Biochemist: The target is the spore protease YyaC from Eubacteriales: MFNNREYISAADDNSRYLLSNSIKKHIIKKYTKYNDVVIFCIGTDRATGDSLGPLVGTKLTKMGVKNVIGTIDRPVHAINIEEKINQLYDCYNKPLVLAVDACLGIYNHIGSMSVWAGSLNPGAGISKKLRSIGDISITGIVNKWSTNGIVQLQSTRLSIVMNMSEIIADSIYDALINNNI

The starting minibinder is: QPTEEDKAFFNQIDELLEYYQTEIAPYGKPSPEEIRAFMEMLREFAKKIKEAGAEAVYETVQEVLEELEAVL

The two are predicted to dock like this:
Amino acid sequence: MFNNREYISAADDNSRYLLSNSIKKHIIKKYTKYNDVVIFCIGTDRATGDSLGPLVGTKLTKMGVKNVIGTIDRPVHAINIEEKINQLYDCYNKPLVLAVDACLGIYNHIGSMSVWAGSLNPGAGISKKLRSIGDISITGIVNKWSTNGIVQLQSTRLSIVMNMSEIIADSIYDALINNNI
Amino acid sequence: QPTEEDKAFFNQIDELLEYYQTEIAPYGKPSPEEIRAFMEMLREFAKKIKEAGAEAVYETVQEVLEELEAVL
Repeated sequence: MFNNREYISAADDNSRYLLSNSIKKHIIKKYTKYNDVVIFCIGTDRATGDSLGPLVGTKLTKMGVKNVIGTIDRPVHAINIEEKINQLYDCYNKPLVLAVDACLGIYNHIGSMSVWAGSLNPGAGISKKLRSIGDISITGIVNKWSTNGIVQLQSTRLSIVMNMSEIIADSIYDALINNNI
Repeated sequence: QPTEEDKAFFNQIDELLEYYQTEIAPYGKPSPEEIRAFMEMLREFAKKIKEAGAEAVYETVQEVLEELEAVL
């Protein structure tokens, strides 16, 4: 049952370096099988805790990354995610999809980020199961897990989300640039 | 300062919570029977944690159990 995912704290002075190296390692394992890396960022600014993905996407776009889906202005959310996934595979031939989303977790993991090979299940803490996405997945734990995750996402401090979004965006950028991707 | 074993146990709690969100409560209204079954999984995990002496991890599992009990 357990895959023993590792978590990197945003409070760690080396967090950007550690996260970037982990992303790079996963991309290198898959790079020769794919034509393009596409960053797929999930969430909206309607709740502070749900804004992690679109903040990452917005920052990557401003840094000049071309293949980004999901920003503050053009979010990927529960209503349109199926269409956005279909458009992704229609527009890109053999993409490597790097999915980004917020999630909830135990208190000790608030402000921690994780990356793994495989998909993520969008919409942590909402009452609707959404289509999974990602060849490589990145999450940030924005608040404490609760049986009512929507309330937790709504009450999340924006400062934690902003800090993690900057580290995640910078780490993705570093991993893409260092591999000429 | 948590040990490497304590860190692994903390990570496993979040893997169990992901299992809950994806397999038990994807629509947000699991039955009391489903909740109790998941709570039993957590209690078995908590026994392992307590035997390992990971007190902070054990307390974290008890907090999750309290959340689940409150919605029964």

Structural biologist: Every structure and binding effect here is predicted, with none measured.

Biochemist: What does Q12V+P26N do to the binder?

Structural biologist: It brings a large predicted loss. Originally, Q12 in helix 1 rests on target F2, while the loop residue P26 forms backbone hydrogen bonds with target K128 and K129. The mutant cannot be placed reliably, and neither mutation can be singled out.

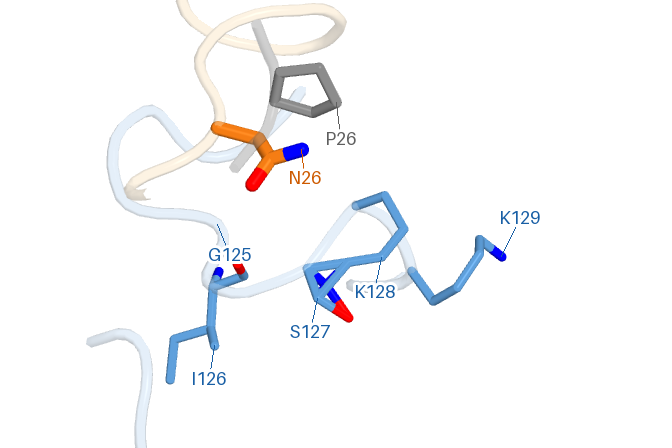
P26N near target K128 and K129, with the old side chain gray, the new one orange and target residues blue. Throughout, dashed lines are the polar contacts of just the one model drawn; only those that persist from model to model count as bonds in the text.

Biochemist: And L17M?

Structural biologist: That ranks worse than the start. Both side chains lie against target W145 from helix 1, and new hydrogen bonds appear elsewhere, so the contacts don't explain it. Perhaps branched leucine suits the ring better than flexible methionine.

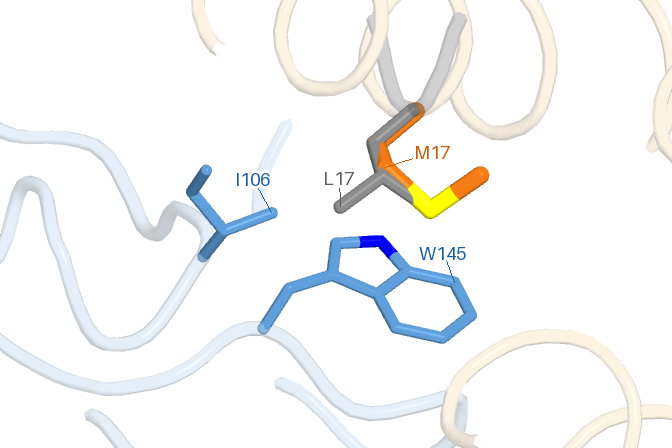
L17M beside target I106 and W145.

Biochemist: What about Q12Y+D14F+E15V+Q21W?

Structural biologist: It comes out far behind in the prediction, with no dependable binding mode. In helix 1, D14 hydrogen-bonds to target H109 and the I106 backbone, and E15 to the backbone of target N3 and N4. Phenylalanine and valine side chains cannot do that, which may contribute.

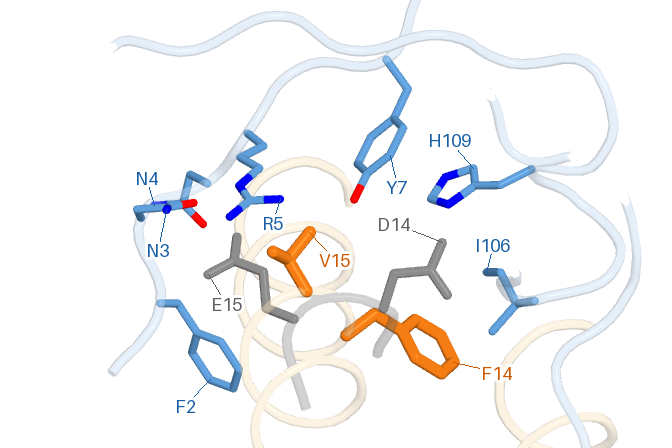
D14F+E15V with target N3, N4, I106 and H109.

Biochemist: How does Q21D+A56D fare?

Structural biologist: It is a predicted gain and becomes the running best. Q21 in helix 1 only grazes target G125 and W145, whereas D21 sits against target A124 and W145 and hydrogen-bonds to the tryptophan. Position 56, in helix 3, has no lasting contact either way, so D21 seems the likelier cause, though it isn't isolated.

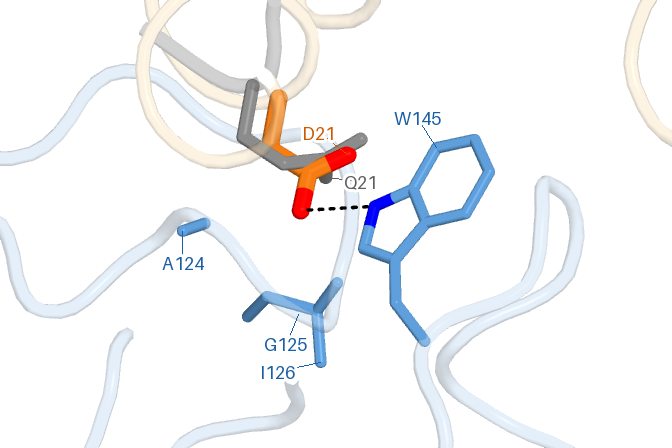
Q21D beside target A124, G125 and W145.

Biochemist: What if E15D is added?

Structural biologist: It ranks better and is carried forward. This helix 1 residue still lies against target F2 and N3 and bonds to the N3 backbone, but trades its bond to target N4 for one to the N3 side chain. The shorter acid may fit this loop more closely.

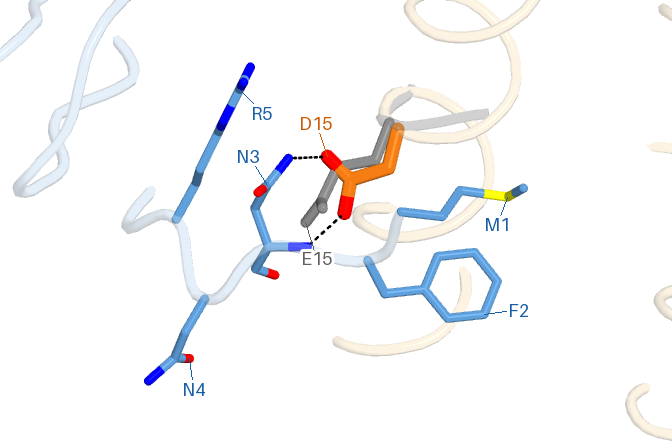
E15D with target F2, N3 and N4.

Biochemist: And T22W+E67H?

Structural biologist: The predicted loss is large, and the placement uncertain. T22 in helix 1 normally nestles against target N121 and A124, while E67 in helix 3 hydrogen-bonds to target S146 and the T147 backbone. Tryptophan may be too bulky, or histidine a poor substitute for the acid.

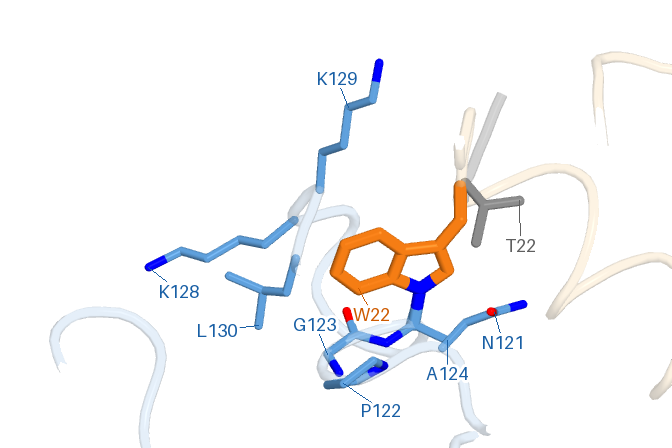
T22W near target N121, A124 and K129.

Biochemist: What happens with F10Y?

Structural biologist: It comes out about level, so the running best stays. Either ring contacts target I106 and N108 from helix 1. The hydroxyl adds no evident interaction, and binder E67 loses its hydrogen bonds.

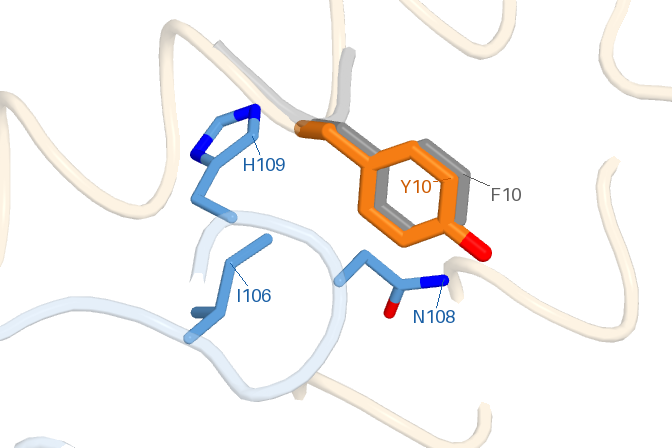
F10Y beside target I106 and N108.

Biochemist: How about E23R+Y27L+V64G+E67I?

Structural biologist: That ranks far worse and finds no convincing position. It reverses the charge of E23, which pairs with target K129, and removes the hydrogen-bonding acid at 67. Y27 and V64 only brush the target, but glycine could also loosen helix 3.

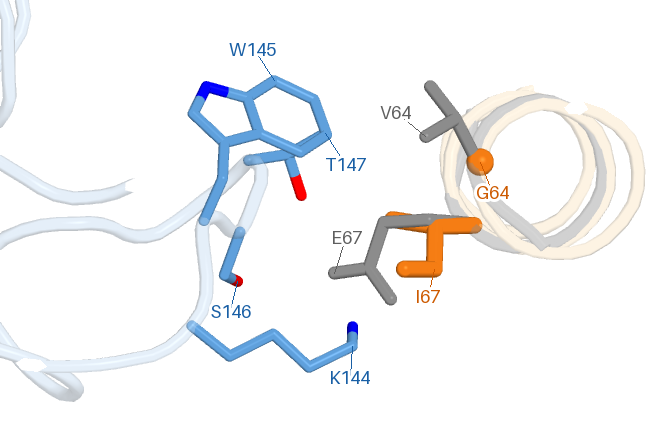
V64G+E67I near target W145, S146 and T147.

Biochemist: And P26G+F45M?

Structural biologist: It falls far behind in the prediction, leaving no trustworthy complex. In the running best, P26 leans on target K128 and K129, and F45 in helix 2 on target F2. Losing either the loop's stiffness or the aromatic contact could matter.

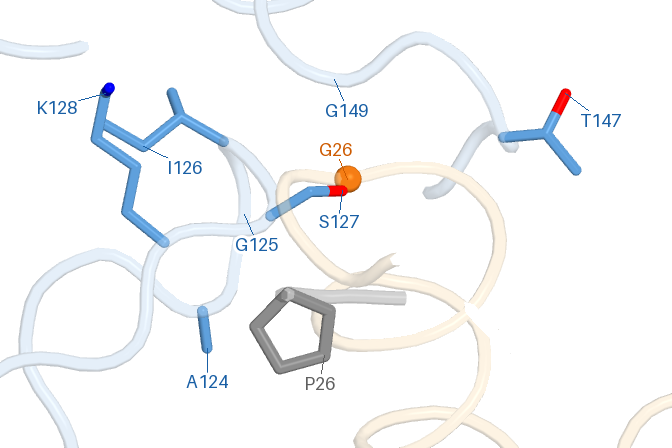
P26G near target S127 and K128.

Biochemist: What does E67N do?

Structural biologist: It gives a predicted loss. Asparagine only skims target W145, S146 and T147, without glutamate's hydrogen bonds, and binder E23 loses its salt bridge to target K129. A carboxylate probably accepts bonds from S146 and T147 better than a neutral amide.

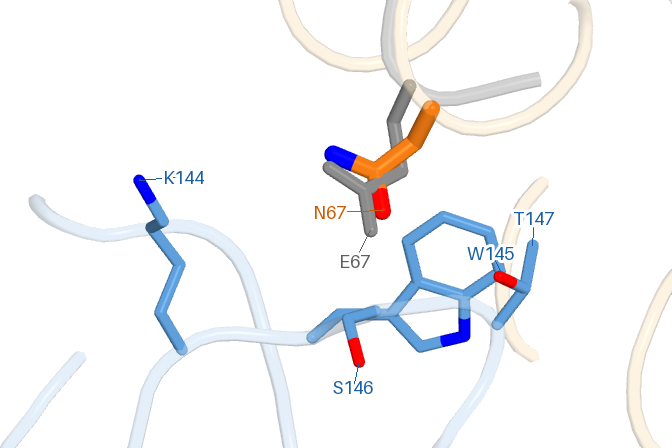
E67N beside target W145, S146 and T147.

Biochemist: What about L17M+E18W+T60M+V64L?

Structural biologist: This mutant ranks far worse. M17 and L64 touch target W145, and M60 reaches target N108 as well as I106. W18 lies against target R5 and W116, giving up glutamate's salt bridge to R5 and hydrogen bond to target N121. Extra nonpolar contact apparently doesn't compensate, though L17M is also unfavorable alone.

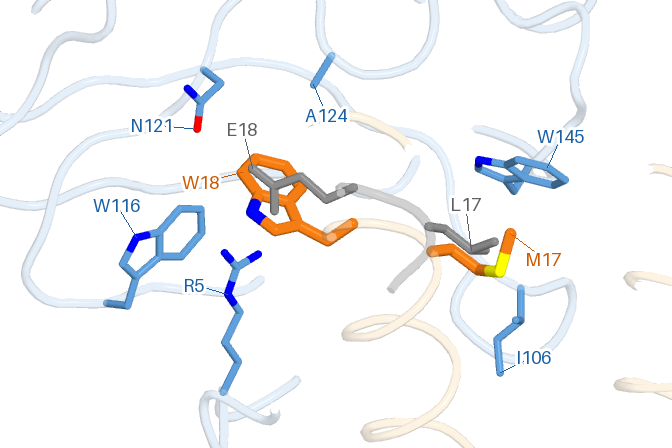
L17M+E18W with target R5, W116, N121 and W145.

Biochemist: And P26G by itself?

Structural biologist: The result is a large predicted loss, with no reliable placement even though binder F45 is intact. Proline restricts the backbone where glycine frees it, so P26 probably holds the loop in shape against target K128 and K129.

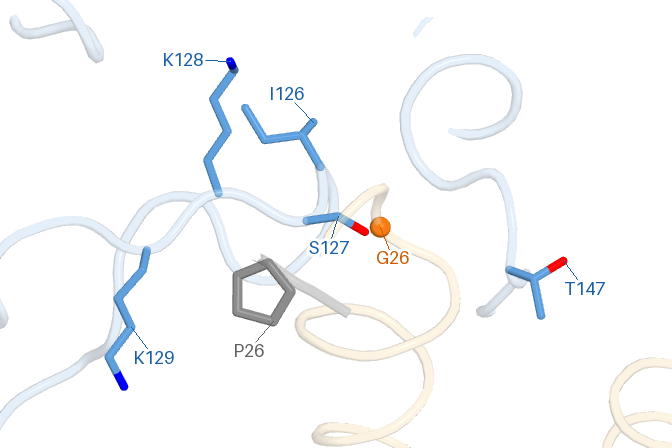
P26G with target S127, K128 and K129.

Biochemist: How does Q12N+I13S+Y20E+D21E do?

Structural biologist: It comes out far behind in the prediction. These helix 1 positions normally meet target F2, I106, W145 and A124. The new contacts are uncertain, but making I13 and Y20 small or charged plausibly removes nonpolar cover from target I106 and W145.

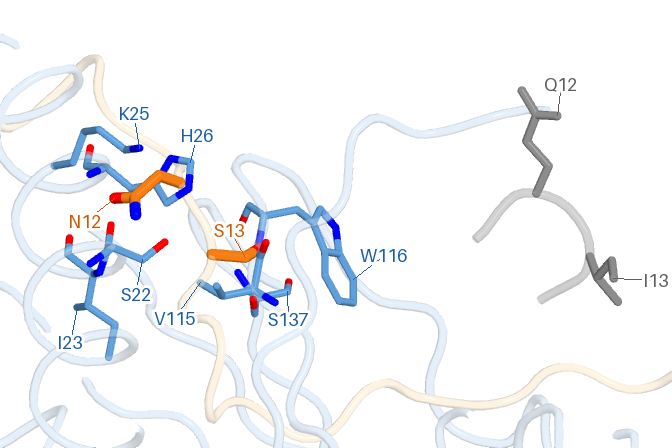
Q12N+I13S with target residues including K25, H26 and W116.

Biochemist: And Q12S+Y19K?

Structural biologist: That ranks far worse, without a clear binding mode. In helix 1, Q12 rests on target F2 and Y19 on target M1. A short serine and a charged lysine may cover that greasy terminus poorly.

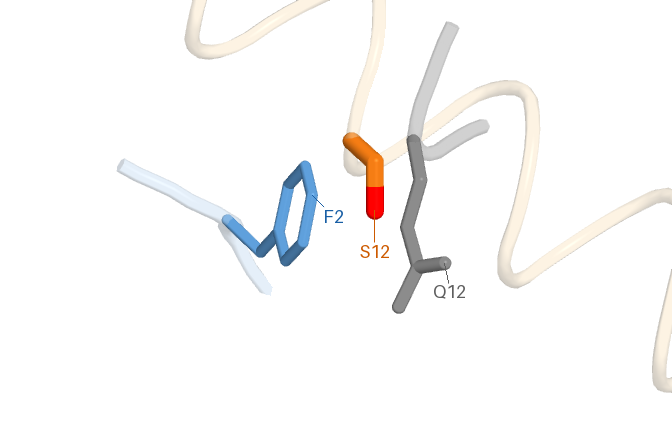
Q12S beside target F2.

Biochemist: What comes of A25P?

Structural biologist: A large predicted loss. Alanine in the loop just grazes target S127, proline makes no consistent contact, and binder D15 loses a hydrogen bond to target N3. Those small changes hardly explain it, though proline may distort the loop.

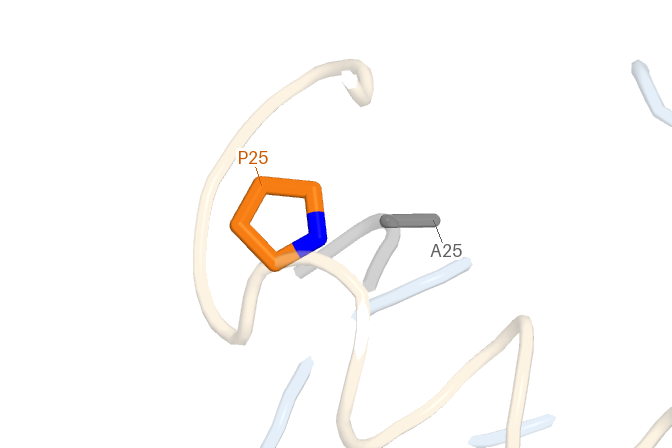
A25P, with no target residue near enough to draw.

Biochemist: And D14S?

Structural biologist: It ranks worse. Serine keeps the hydrogen bond to target H109, but no longer lies against target G105 and I106 or bonds to the I106 backbone. The salt bridge from binder E23 also goes. Those losses may account for the result in this background.

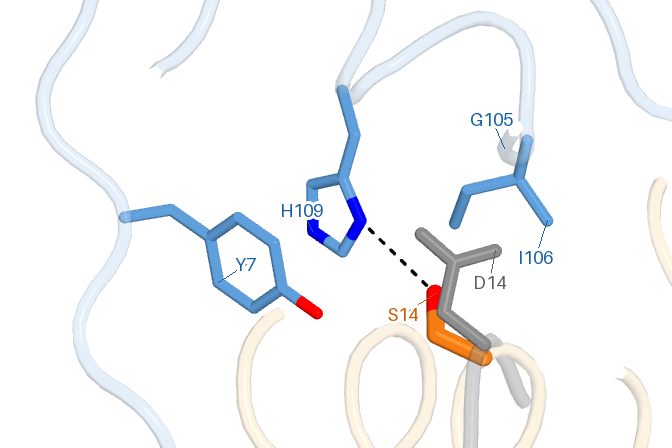
D14S with target G105, I106 and H109.

Biochemist: What about F10Y+D14S+E67D+V71A?

Structural biologist: It comes out ahead in the prediction and becomes the running best. Y10 still meets target I106 and N108, S14 bonds to target H109, and A71 in helix 3 retains contact with target T147. D67 keeps glutamate's hydrogen bonds and adds one to the side chain of target T147, while the binder's A25 backbone gains one to target S127. Since F10Y alone is level and D14S alone is a loss, E67D is a plausible contributor, but V71A or the combination could be responsible.

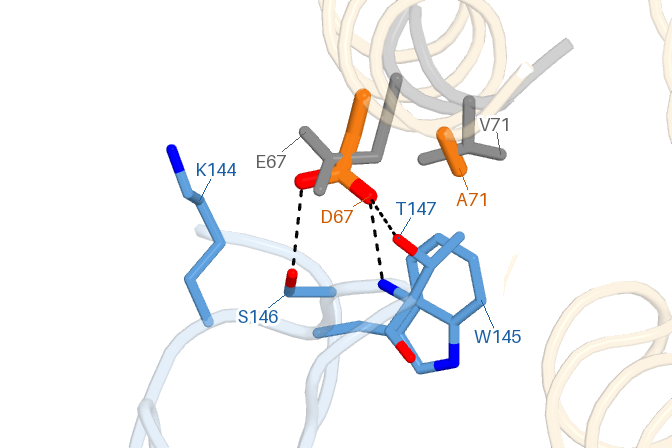
E67D+V71A beside target W145, S146 and T147.

Biochemist: Which design is best overall?

Structural biologist: The one carrying F10Y+D14S+E15D+Q21D+A56D+E67D+V71A, which ranks far better than the start and has a confidently predicted interface: QPTEEDKAFYNQISDLLEYYDTEIAPYGKPSPEEIRAFMEMLREFAKKIKEAGAEDVYETVQEVLEDLEAAL

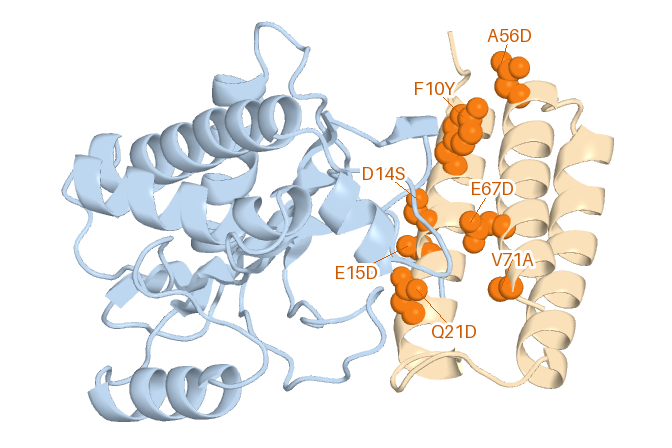
The final complex, with the target pale blue, the binder pale orange and side chains that differ from the start as orange spheres.

Biochemist: So what does this target want from a binder?

Structural biologist: The predictions favor an interface carried by helix 1, supported by the following loop and helix 3. Largely nonpolar side chains cover the target's hydrophobic residues: an aromatic ring at binder position 10 and I13 on target I106, L16 alongside Q12 on target F2, and L17, Y20, V64 and L68 around target W145.

Around those patches, they favor acids. Aspartate at binder position 15, facing target N3, has the clearest support. Aspartates at 21, facing target W145, and at 67, facing target S146 and T147, come out ahead in combinations. Binder E18 pairs with target R5, a small hydrogen-bonding residue at 14 meets target H109, and P26 sits against target K128 and K129.

In the binder, they disfavor glycine at 26, proline at 25, methionine at 17 and asparagine at 67. Replacing interface acids with hydrophobic residues also looks best avoided, although that evidence comes only from mutants with several changes.